The binder covered a largely hydrophobic surface on a DUF2690 domain-containing protein from Nocardiaceae, made up of a short helix, the strand leading into it and the neighboring loops.

Target sequence: MTRTARAWTGAALAALAISTSLALPTMANAAPVTCYGDYCSGADPTESGCAADAYTTVFEETEVGRLDVRWSPTCKTNWVRWVKYDRGIMMSMIPLEMAAVQDTGYTQSFSFGVNGDSDRDHPDYNTWVTPMIYSPVHKVQGQMTFQCTGVGDCLIYGALEGPMKTAWS

Starting minibinder, 71 residues: MKKKKDTVKPKVNFISDKGDLASLTIDGKYNPKAKEWDLDLEIESKTVDEKEEEKIYDEVQEALNIWYDKQ

Predicted starting complex, target first:
Amino acid sequence: MTRTARAWTGAALAALAISTSLALPTMANAAPVTCYGDYCSGADPTESGCAADAYTTVFEETEVGRLDVRWSPTCKTNWVRWVKYDRGIMMSMIPLEMAAVQDTGYTQSFSFGVNGDSDRDHPDYNTWVTPMIYSPVHKVQGQMTFQCTGVGDCLIYGALEGPMKTAWS
Amino acid sequence: MKKKKDTVKPKVNFISDKGDLASLTIDGKYNPKAKEWDLDLEIESKTVDEKEEEKIYDEVQEALNIWYDKQ
């Protein structure tokens, strides 16, 4: 009956309010993990706390950005992240569809216009993530197609080579 | 000597000048004497007009030439 542990958030947050006015606002929410096992699948990597110690296991790099498979050792989850190499150009080389695909076929995805335009790691619109997959045994591949304001970049970096894909990890 | 790819049939999703999601299907064949691509473009959109179509044609030519030269 661990699903009823919702009371965790109320008590912990109240205790921090009095003692951490000293110096802690920069590290809020980095410590507590709010999901476990299969219940982490579909959760946001940052809001869950799983991203705090995450690292990239494989990536596919281009001139305009990098598609990462991320791993949380704490949560035993994977997700996929696009990091746009940015000079302030807001609408070029952003994801149309981006997916974390497990080798079983199980998938978690970001779709522009369906999941919202959420950038949970970077509010400057340089970073996009899929929800997590709990994946302690199975490998995950990142996949992405681009949305662009102009056609040319999507041709050069996407459509002529097919959808961008990472190795499995 | 490696053979360059000189025919393409990609499909691209993009945002039109008026902000709507659009799609473009390209049938292209490189013409080495003209140093340009013979293109047949099919645009599926509610908002792409003739001026934007001309701009898209130019963008496709430029992108395909860049891609061809990288091979």

In the starting complex, the binder's first two strands and its helix gathered around the target's helical residues Val151, Leu155 and Ile156. Target Leu160 lay at one end of this patch, with Leu96 and Cys148 at the other. All structures and binding effects here were computed rather than measured, and may be mistaken. Each variant was made from, and compared with, the best design up to that point, called the parent.

## Variant 1: V12I

Binder Val12, on the first strand, packed against target Val151 and Leu155. Following V12I, the target was predicted to be bound about as well as by the parent, which was retained. Isoleucine kept both contacts, while binder Leu64 lost touch with target Leu160. The site apparently accepted an extra carbon without profiting from it.

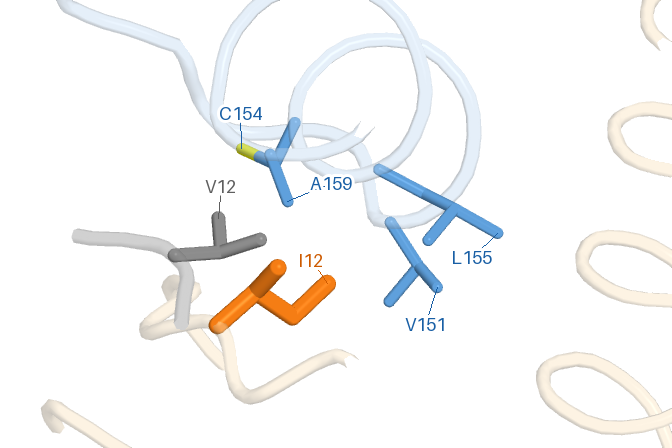
V12I beside target Val151, Cys154, Leu155 and Ala159, with the old side chain gray, the new one orange and target residues blue. In every panel, a dashed line is a polar contact in that particular model; only those that persist from model to model count as bonds in the text.

## Variant 2: I26Y

Binder Ile26, on the second strand, rested on target Leu155. In simulations of the complex, the I26Y variant was predicted to bind less favorably than the parent and was dropped. It could not be placed reliably on the target. A long ring ending in a hydroxyl probably fitted poorly in this nonpolar spot.

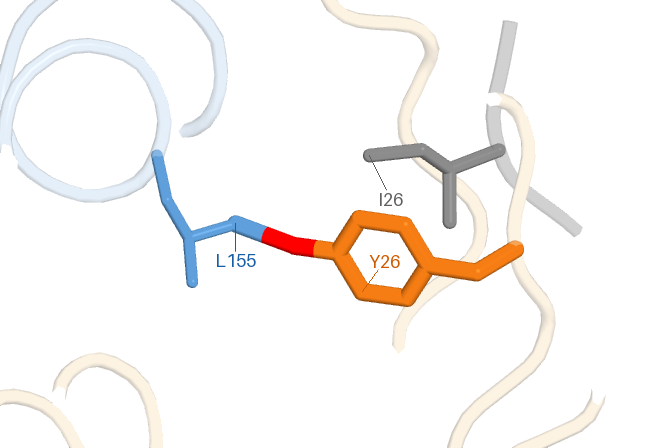
I26Y beside target Leu155.

## Variant 3: P10R+L24Y+A63V

In the binder, loop residue Pro10 touched target Leu155, Ala159 and Leu160, strand residue Leu24 touched Val151, and helix residue Ala63 touched Gly152, Leu155 and Ile156. Taking on P10R+L24Y+A63V brought a large predicted loss of binding, so the parent stayed. The binding mode became uncertain. All three side chains grew and one gained a charge, so crowding was plausible, though no single mutation could be blamed.

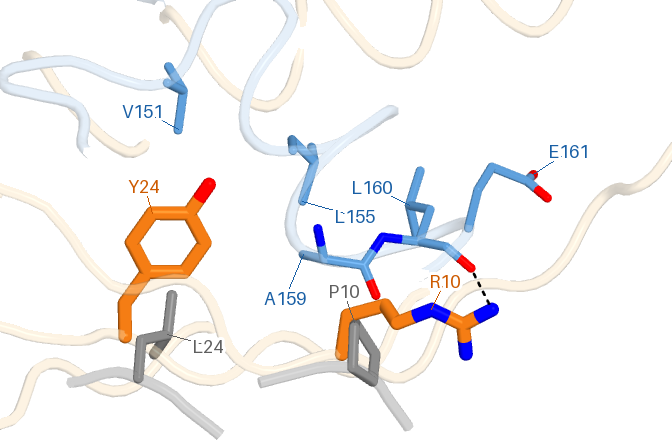
P10R and L24Y with target Val151, Leu155, Ala159, Leu160 and Glu161.

## Variant 4: V12E+I15Y+L64Q

Binder Val12 contacted target Val151 and Leu155, Ile15 formed a backbone hydrogen bond with target Cys148, and Leu64, on the helix, met target Leu160. Predicted binding with V12E+I15Y+L64Q worsened sharply, and the variant was discarded. No dependable complex emerged. Glutamate and glutamine put polar groups against hydrocarbon, a likely cost that could not be separated from the effect of the tyrosine.

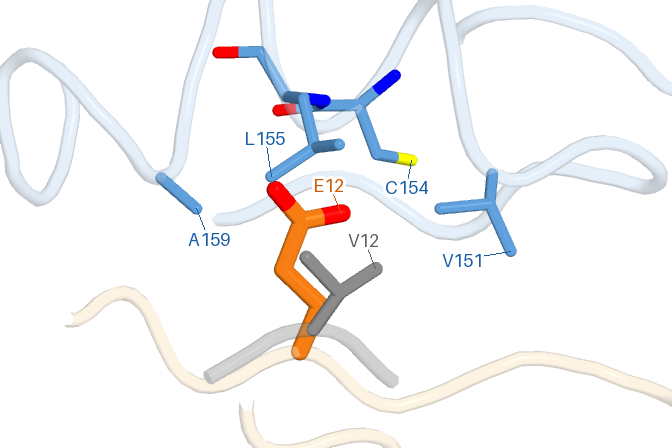
V12E, laid onto the parent's pose, with target Val151, Cys154, Leu155 and Ala159.

## Variant 5: P10A+N13M+E59L

Binder Pro10 lay against target Leu155, Ala159 and Leu160, and Asn13, on the first strand, against target Leu96. Binder Glu59, on the helix, hydrogen-bonded to the backbone of target Val151. After P10A+N13M+E59L, the target was predicted to be bound less well than by the parent, which remained in place. The variant's position was unresolved. Losing proline's rigidity or glutamate's hydrogen bond may have outweighed anything methionine offered.

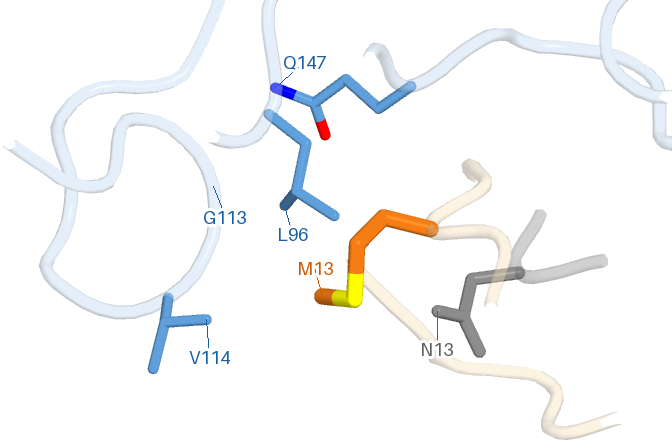
N13M with target Leu96, Gly113, Val114 and Gln147.

## Variant 6: V12A

This variant returned to binder Val12 and its contacts with target Val151 and Leu155. In the modelled complex, V12A was predicted to bind less favorably than the parent and was set aside. It gave no trustworthy pose. Since isoleucine had been tolerated, alanine was probably too small to fill the space, and it also favors strands less than either branched residue.

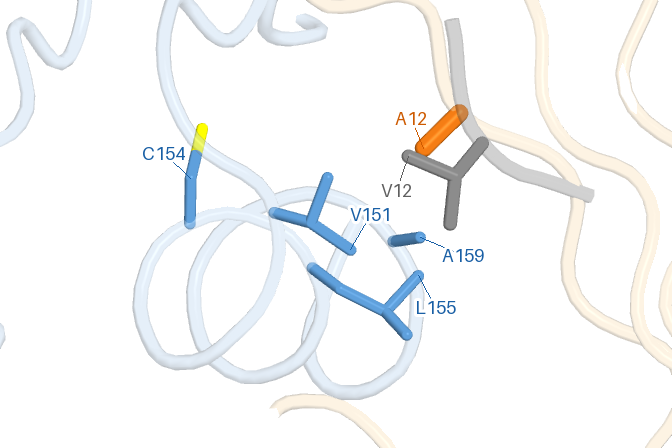
V12A with target Val151, Cys154, Leu155 and Ala159.

## Variant 7: V60W

Binder Val60 reached from the helix to target Leu155. Giving the binder V60W resulted in a large computed loss of binding, and it was not kept. The variant found no clear seat on the target. Tryptophan's double ring likely needed more room than the binder residues clustered around Leu155 could spare.

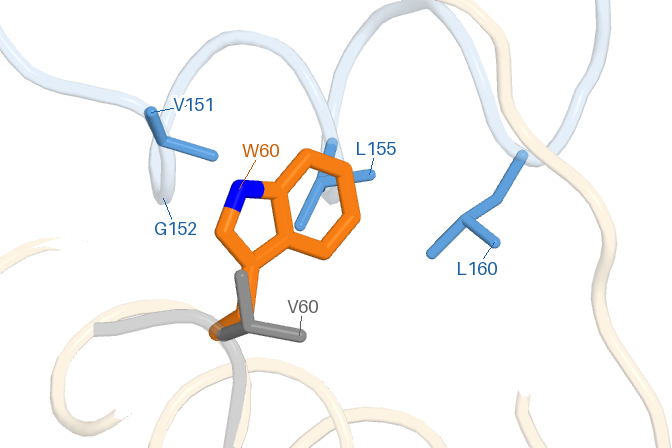
V60W, laid onto the parent's pose, with target Val151, Gly152, Leu155 and Leu160.

## Variant 8: N13Y+E36D+K55R

Binder Asn13 touched target Leu96, while Glu36 on the third strand and Lys55 on the helix had no lasting target contact. Predicted binding with N13Y+E36D+K55R improved greatly, and this variant became the parent.

Tyr13 packed against target Leu96, Thr145 and Gln147, and its backbone hydrogen-bonded to that of Cys148. Asp36 and Arg55 still made no consistent contact. The broad ring may have helped settle the binder's strand alongside the target's, although the three mutations were never tested separately.

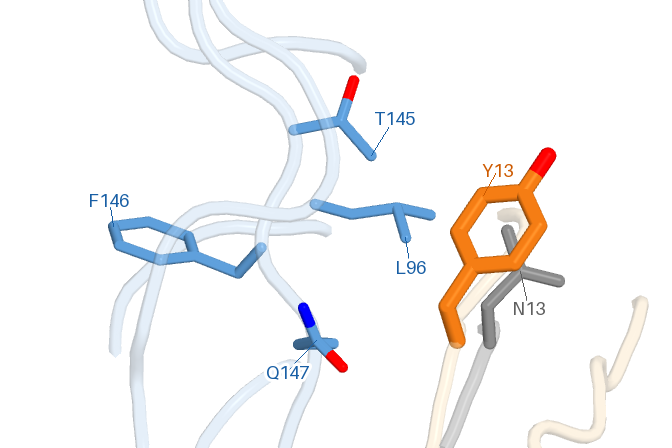
N13Y with target Leu96, Thr145, Phe146 and Gln147.

## Variant 9: F14D

Binder Phe14, on the first strand, packed against target Val151. Following F14D, the target was predicted to be bound far less well than by the parent, so phenylalanine stayed. No convincing arrangement of the two proteins was found. Aspartate presumably removed a nonpolar cover from Val151 and left a charge with little access to water.

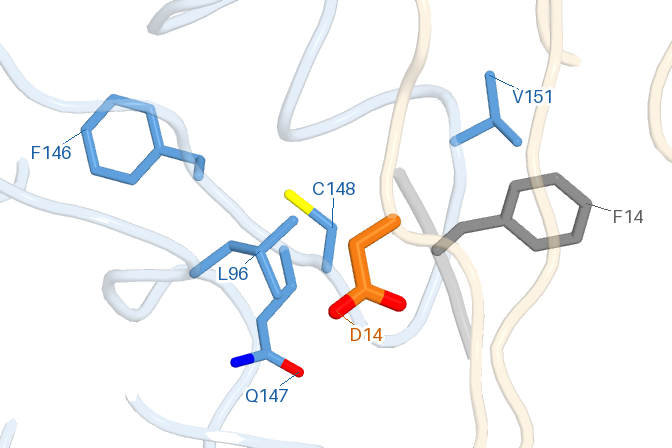
F14D, laid onto the parent's pose, with target Leu96, Phe146, Gln147, Cys148 and Val151.

## Variant 10: Y13K+E59N+K70E

Binder Tyr13 lay on target Leu96, Thr145 and Gln147 and bonded to the Cys148 backbone, while Glu59 bonded to the Val151 backbone. Binder Lys70, near the helix end, grazed target Glu63, Ile156 and Tyr157. In simulations, Y13K+E59N+K70E was predicted to bind far less favorably than the parent and was rejected. Its placement was unreliable. Loss of the ring, a shorter reach at position 59 and a negative charge near target Glu63 could each have contributed.

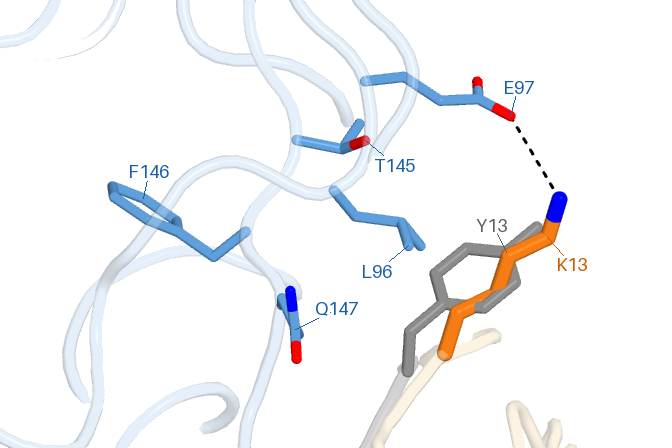
Y13K with target Leu96, Glu97, Thr145, Phe146 and Gln147.

## Variant 11: V12I+L24F+E59T

In this parent, binder Val12 touched target Val151, Cys154 and Leu155. Binder Leu24 also touched Val151, and Glu59 hydrogen-bonded to its backbone. Adopting V12I+L24F+E59T led to a large predicted loss of binding, and the parent stood. The complex was poorly defined. V12I alone had been neutral in the earlier parent, so suspicion fell on the bulkier Phe24, the shorter Thr59 or their combination.

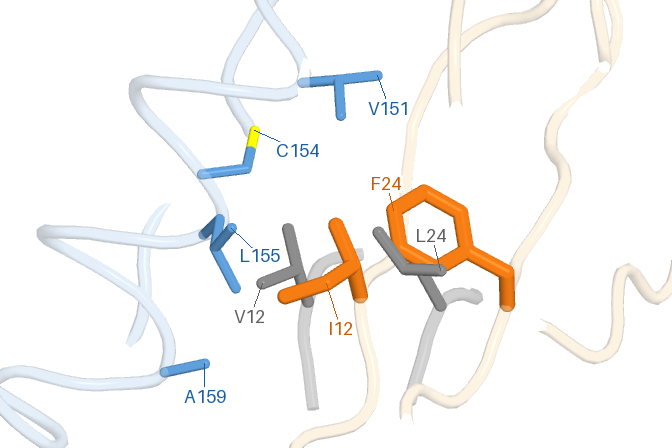
V12I and L24F with target Val151, Cys154, Leu155 and Ala159.

## Variant 12: V8Y+I15Q+E59F

Binder Val8, in a loop, touched target Leu160, while Ile15 and Glu59 hydrogen-bonded to the backbones of target Cys148 and Val151, respectively. Computed binding with V8Y+I15Q+E59F worsened greatly, and none of the mutations was carried forward. The pose was left in doubt. Glutamine could in principle keep a backbone bond, but phenylalanine could not replace glutamate's side-chain bond, which was one possible cause.

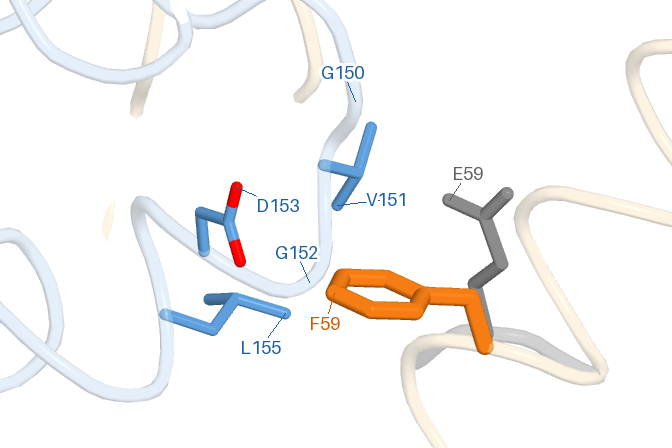
E59F, laid onto the parent's pose, with target Gly150, Val151, Gly152, Asp153 and Leu155.

## Variant 13: K33E+A63H+W67R

Binder Lys33, in a loop, had no regular target contact. On the binder's helix, Ala63 faced target Gly152, Leu155 and Ile156, and Trp67 lay on Leu160. After K33E+A63H+W67R, the target was expected to be bound far less well than by the parent, which was kept.

His63 and Arg67 touched the same target residues as before, and Glu33 remained uninvolved. Binder Phe14 gained contact with target Gly150 and binder Tyr68 with Leu160, but binder Val12 lost Val151. Larger or more polar groups against the hydrophobic patch may have shifted the fit.

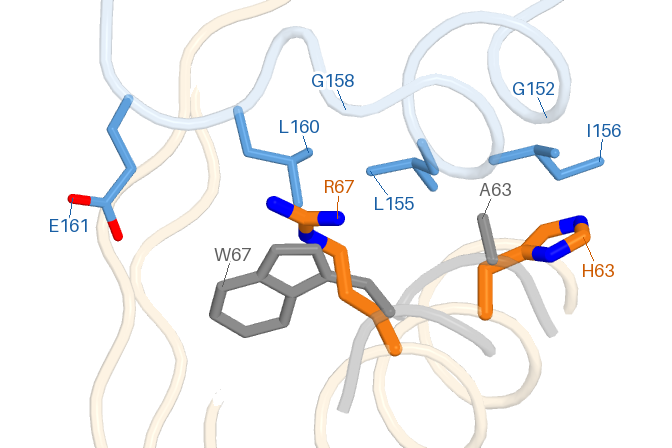
A63H and W67R with target Gly152, Leu155, Ile156, Gly158, Leu160 and Glu161.

## Variant 14: L24V

Binder Leu24 packed against target Val151. In the simulated complex, L24V was predicted to bind about as favorably as the parent and did not replace it. Valine preserved the contact, suggesting that a smaller aliphatic side chain was enough here.

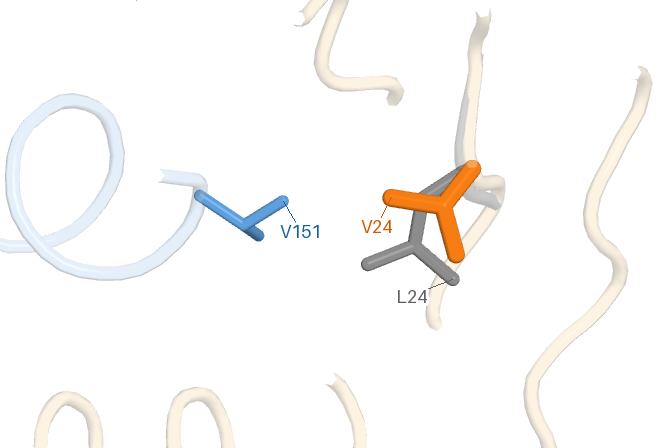
L24V beside target Val151.

## Variant 15: S23T

Binder Ser23, on the second strand, made no persistent contact with the target. Introducing S23T produced a large predicted improvement in binding, and the variant became the parent.

Thr23 made no such contact either, but the backbone of binder Lys9 gained a hydrogen bond to target Glu161. The contacts did not readily explain so large an effect. Threonine favors strands more than serine does and may have steadied the binder's sheet.

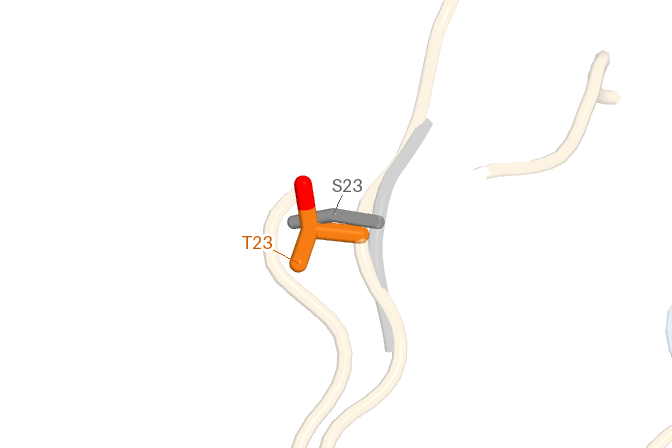
S23T, with no target residue close enough to be drawn.

## Variant 16: K11L+Y13I+L24Y

Binder Lys11, on the first strand, only brushed target Leu160. Binder Tyr13 packed on target Leu96 and Thr145 and bonded to the Cys148 backbone, while Leu24 met target Val151. Modelled binding with K11L+Y13I+L24Y worsened sharply, leaving the parent unchanged. The variant had no well-supported pose. Removing the ring at position 13 and crowding position 24 were both plausible causes, and the role of Leu11 was unknown.

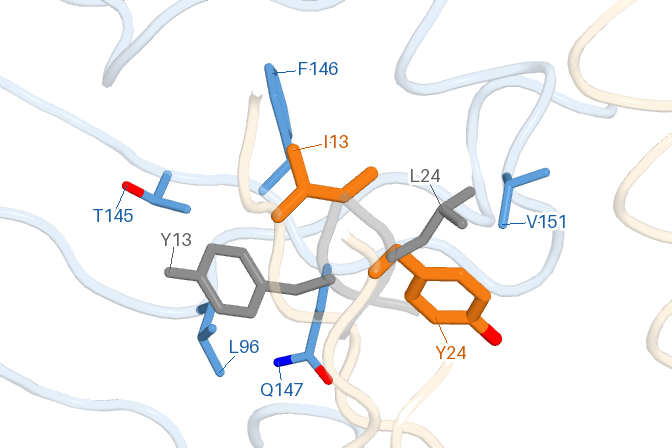
Y13I and L24Y, laid onto the parent's pose, with target Leu96, Thr145, Phe146, Gln147 and Val151.

## The resulting design

The best design overall was variant 15, carrying N13Y+S23T+E36D+K55R. It was predicted to bind far better than the starting design, with a confidently modelled interface.

Final sequence: MKKKKDTVKPKVYFISDKGDLATLTIDGKYNPKAKDWDLDLEIESKTVDEKEEERIYDEVQEALNIWYDKQ

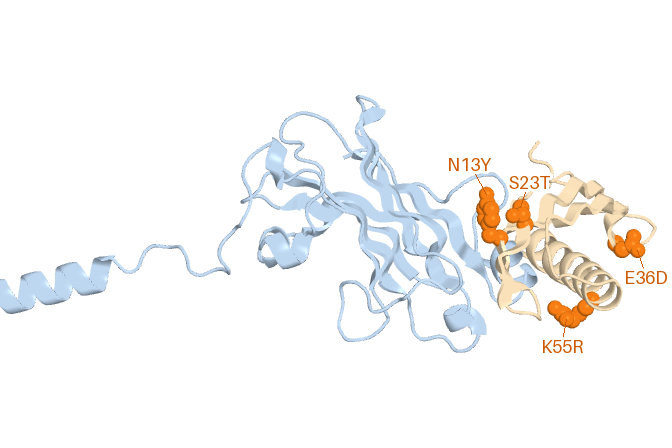
The whole final complex, with the target pale blue, the binder pale orange and side chains that differ from the start as orange spheres.

## What the predictions favored

The predictions favored a closely fitted nonpolar surface around target Val151 and Leu155. In the binder, this meant valine or isoleucine at 12, phenylalanine at 14, leucine or valine at 24, isoleucine at 26 and valine at 60. Binder Ala63 and Ile66 covered target Ile156, while Pro10 and Trp67 covered Leu160.

Along the target's strand, the favored design made backbone hydrogen bonds from binder positions 13 and 15 to Cys148, with binder Tyr13 and Leu21 packing on target Leu96. At the rim, binder Lys5 and Lys70 formed salt bridges with target Glu161 and Glu63, respectively. Threonine was preferred to serine at binder position 23, away from the target.

The predictions argued against large rings at binder positions 26 and 60, alanine at 12 and aspartate at 14. Variants with rings at 24, larger residues at 63, or replacements for Tyr13 or Glu59 also fared poorly, but always carried other mutations, so those cautions were less certain.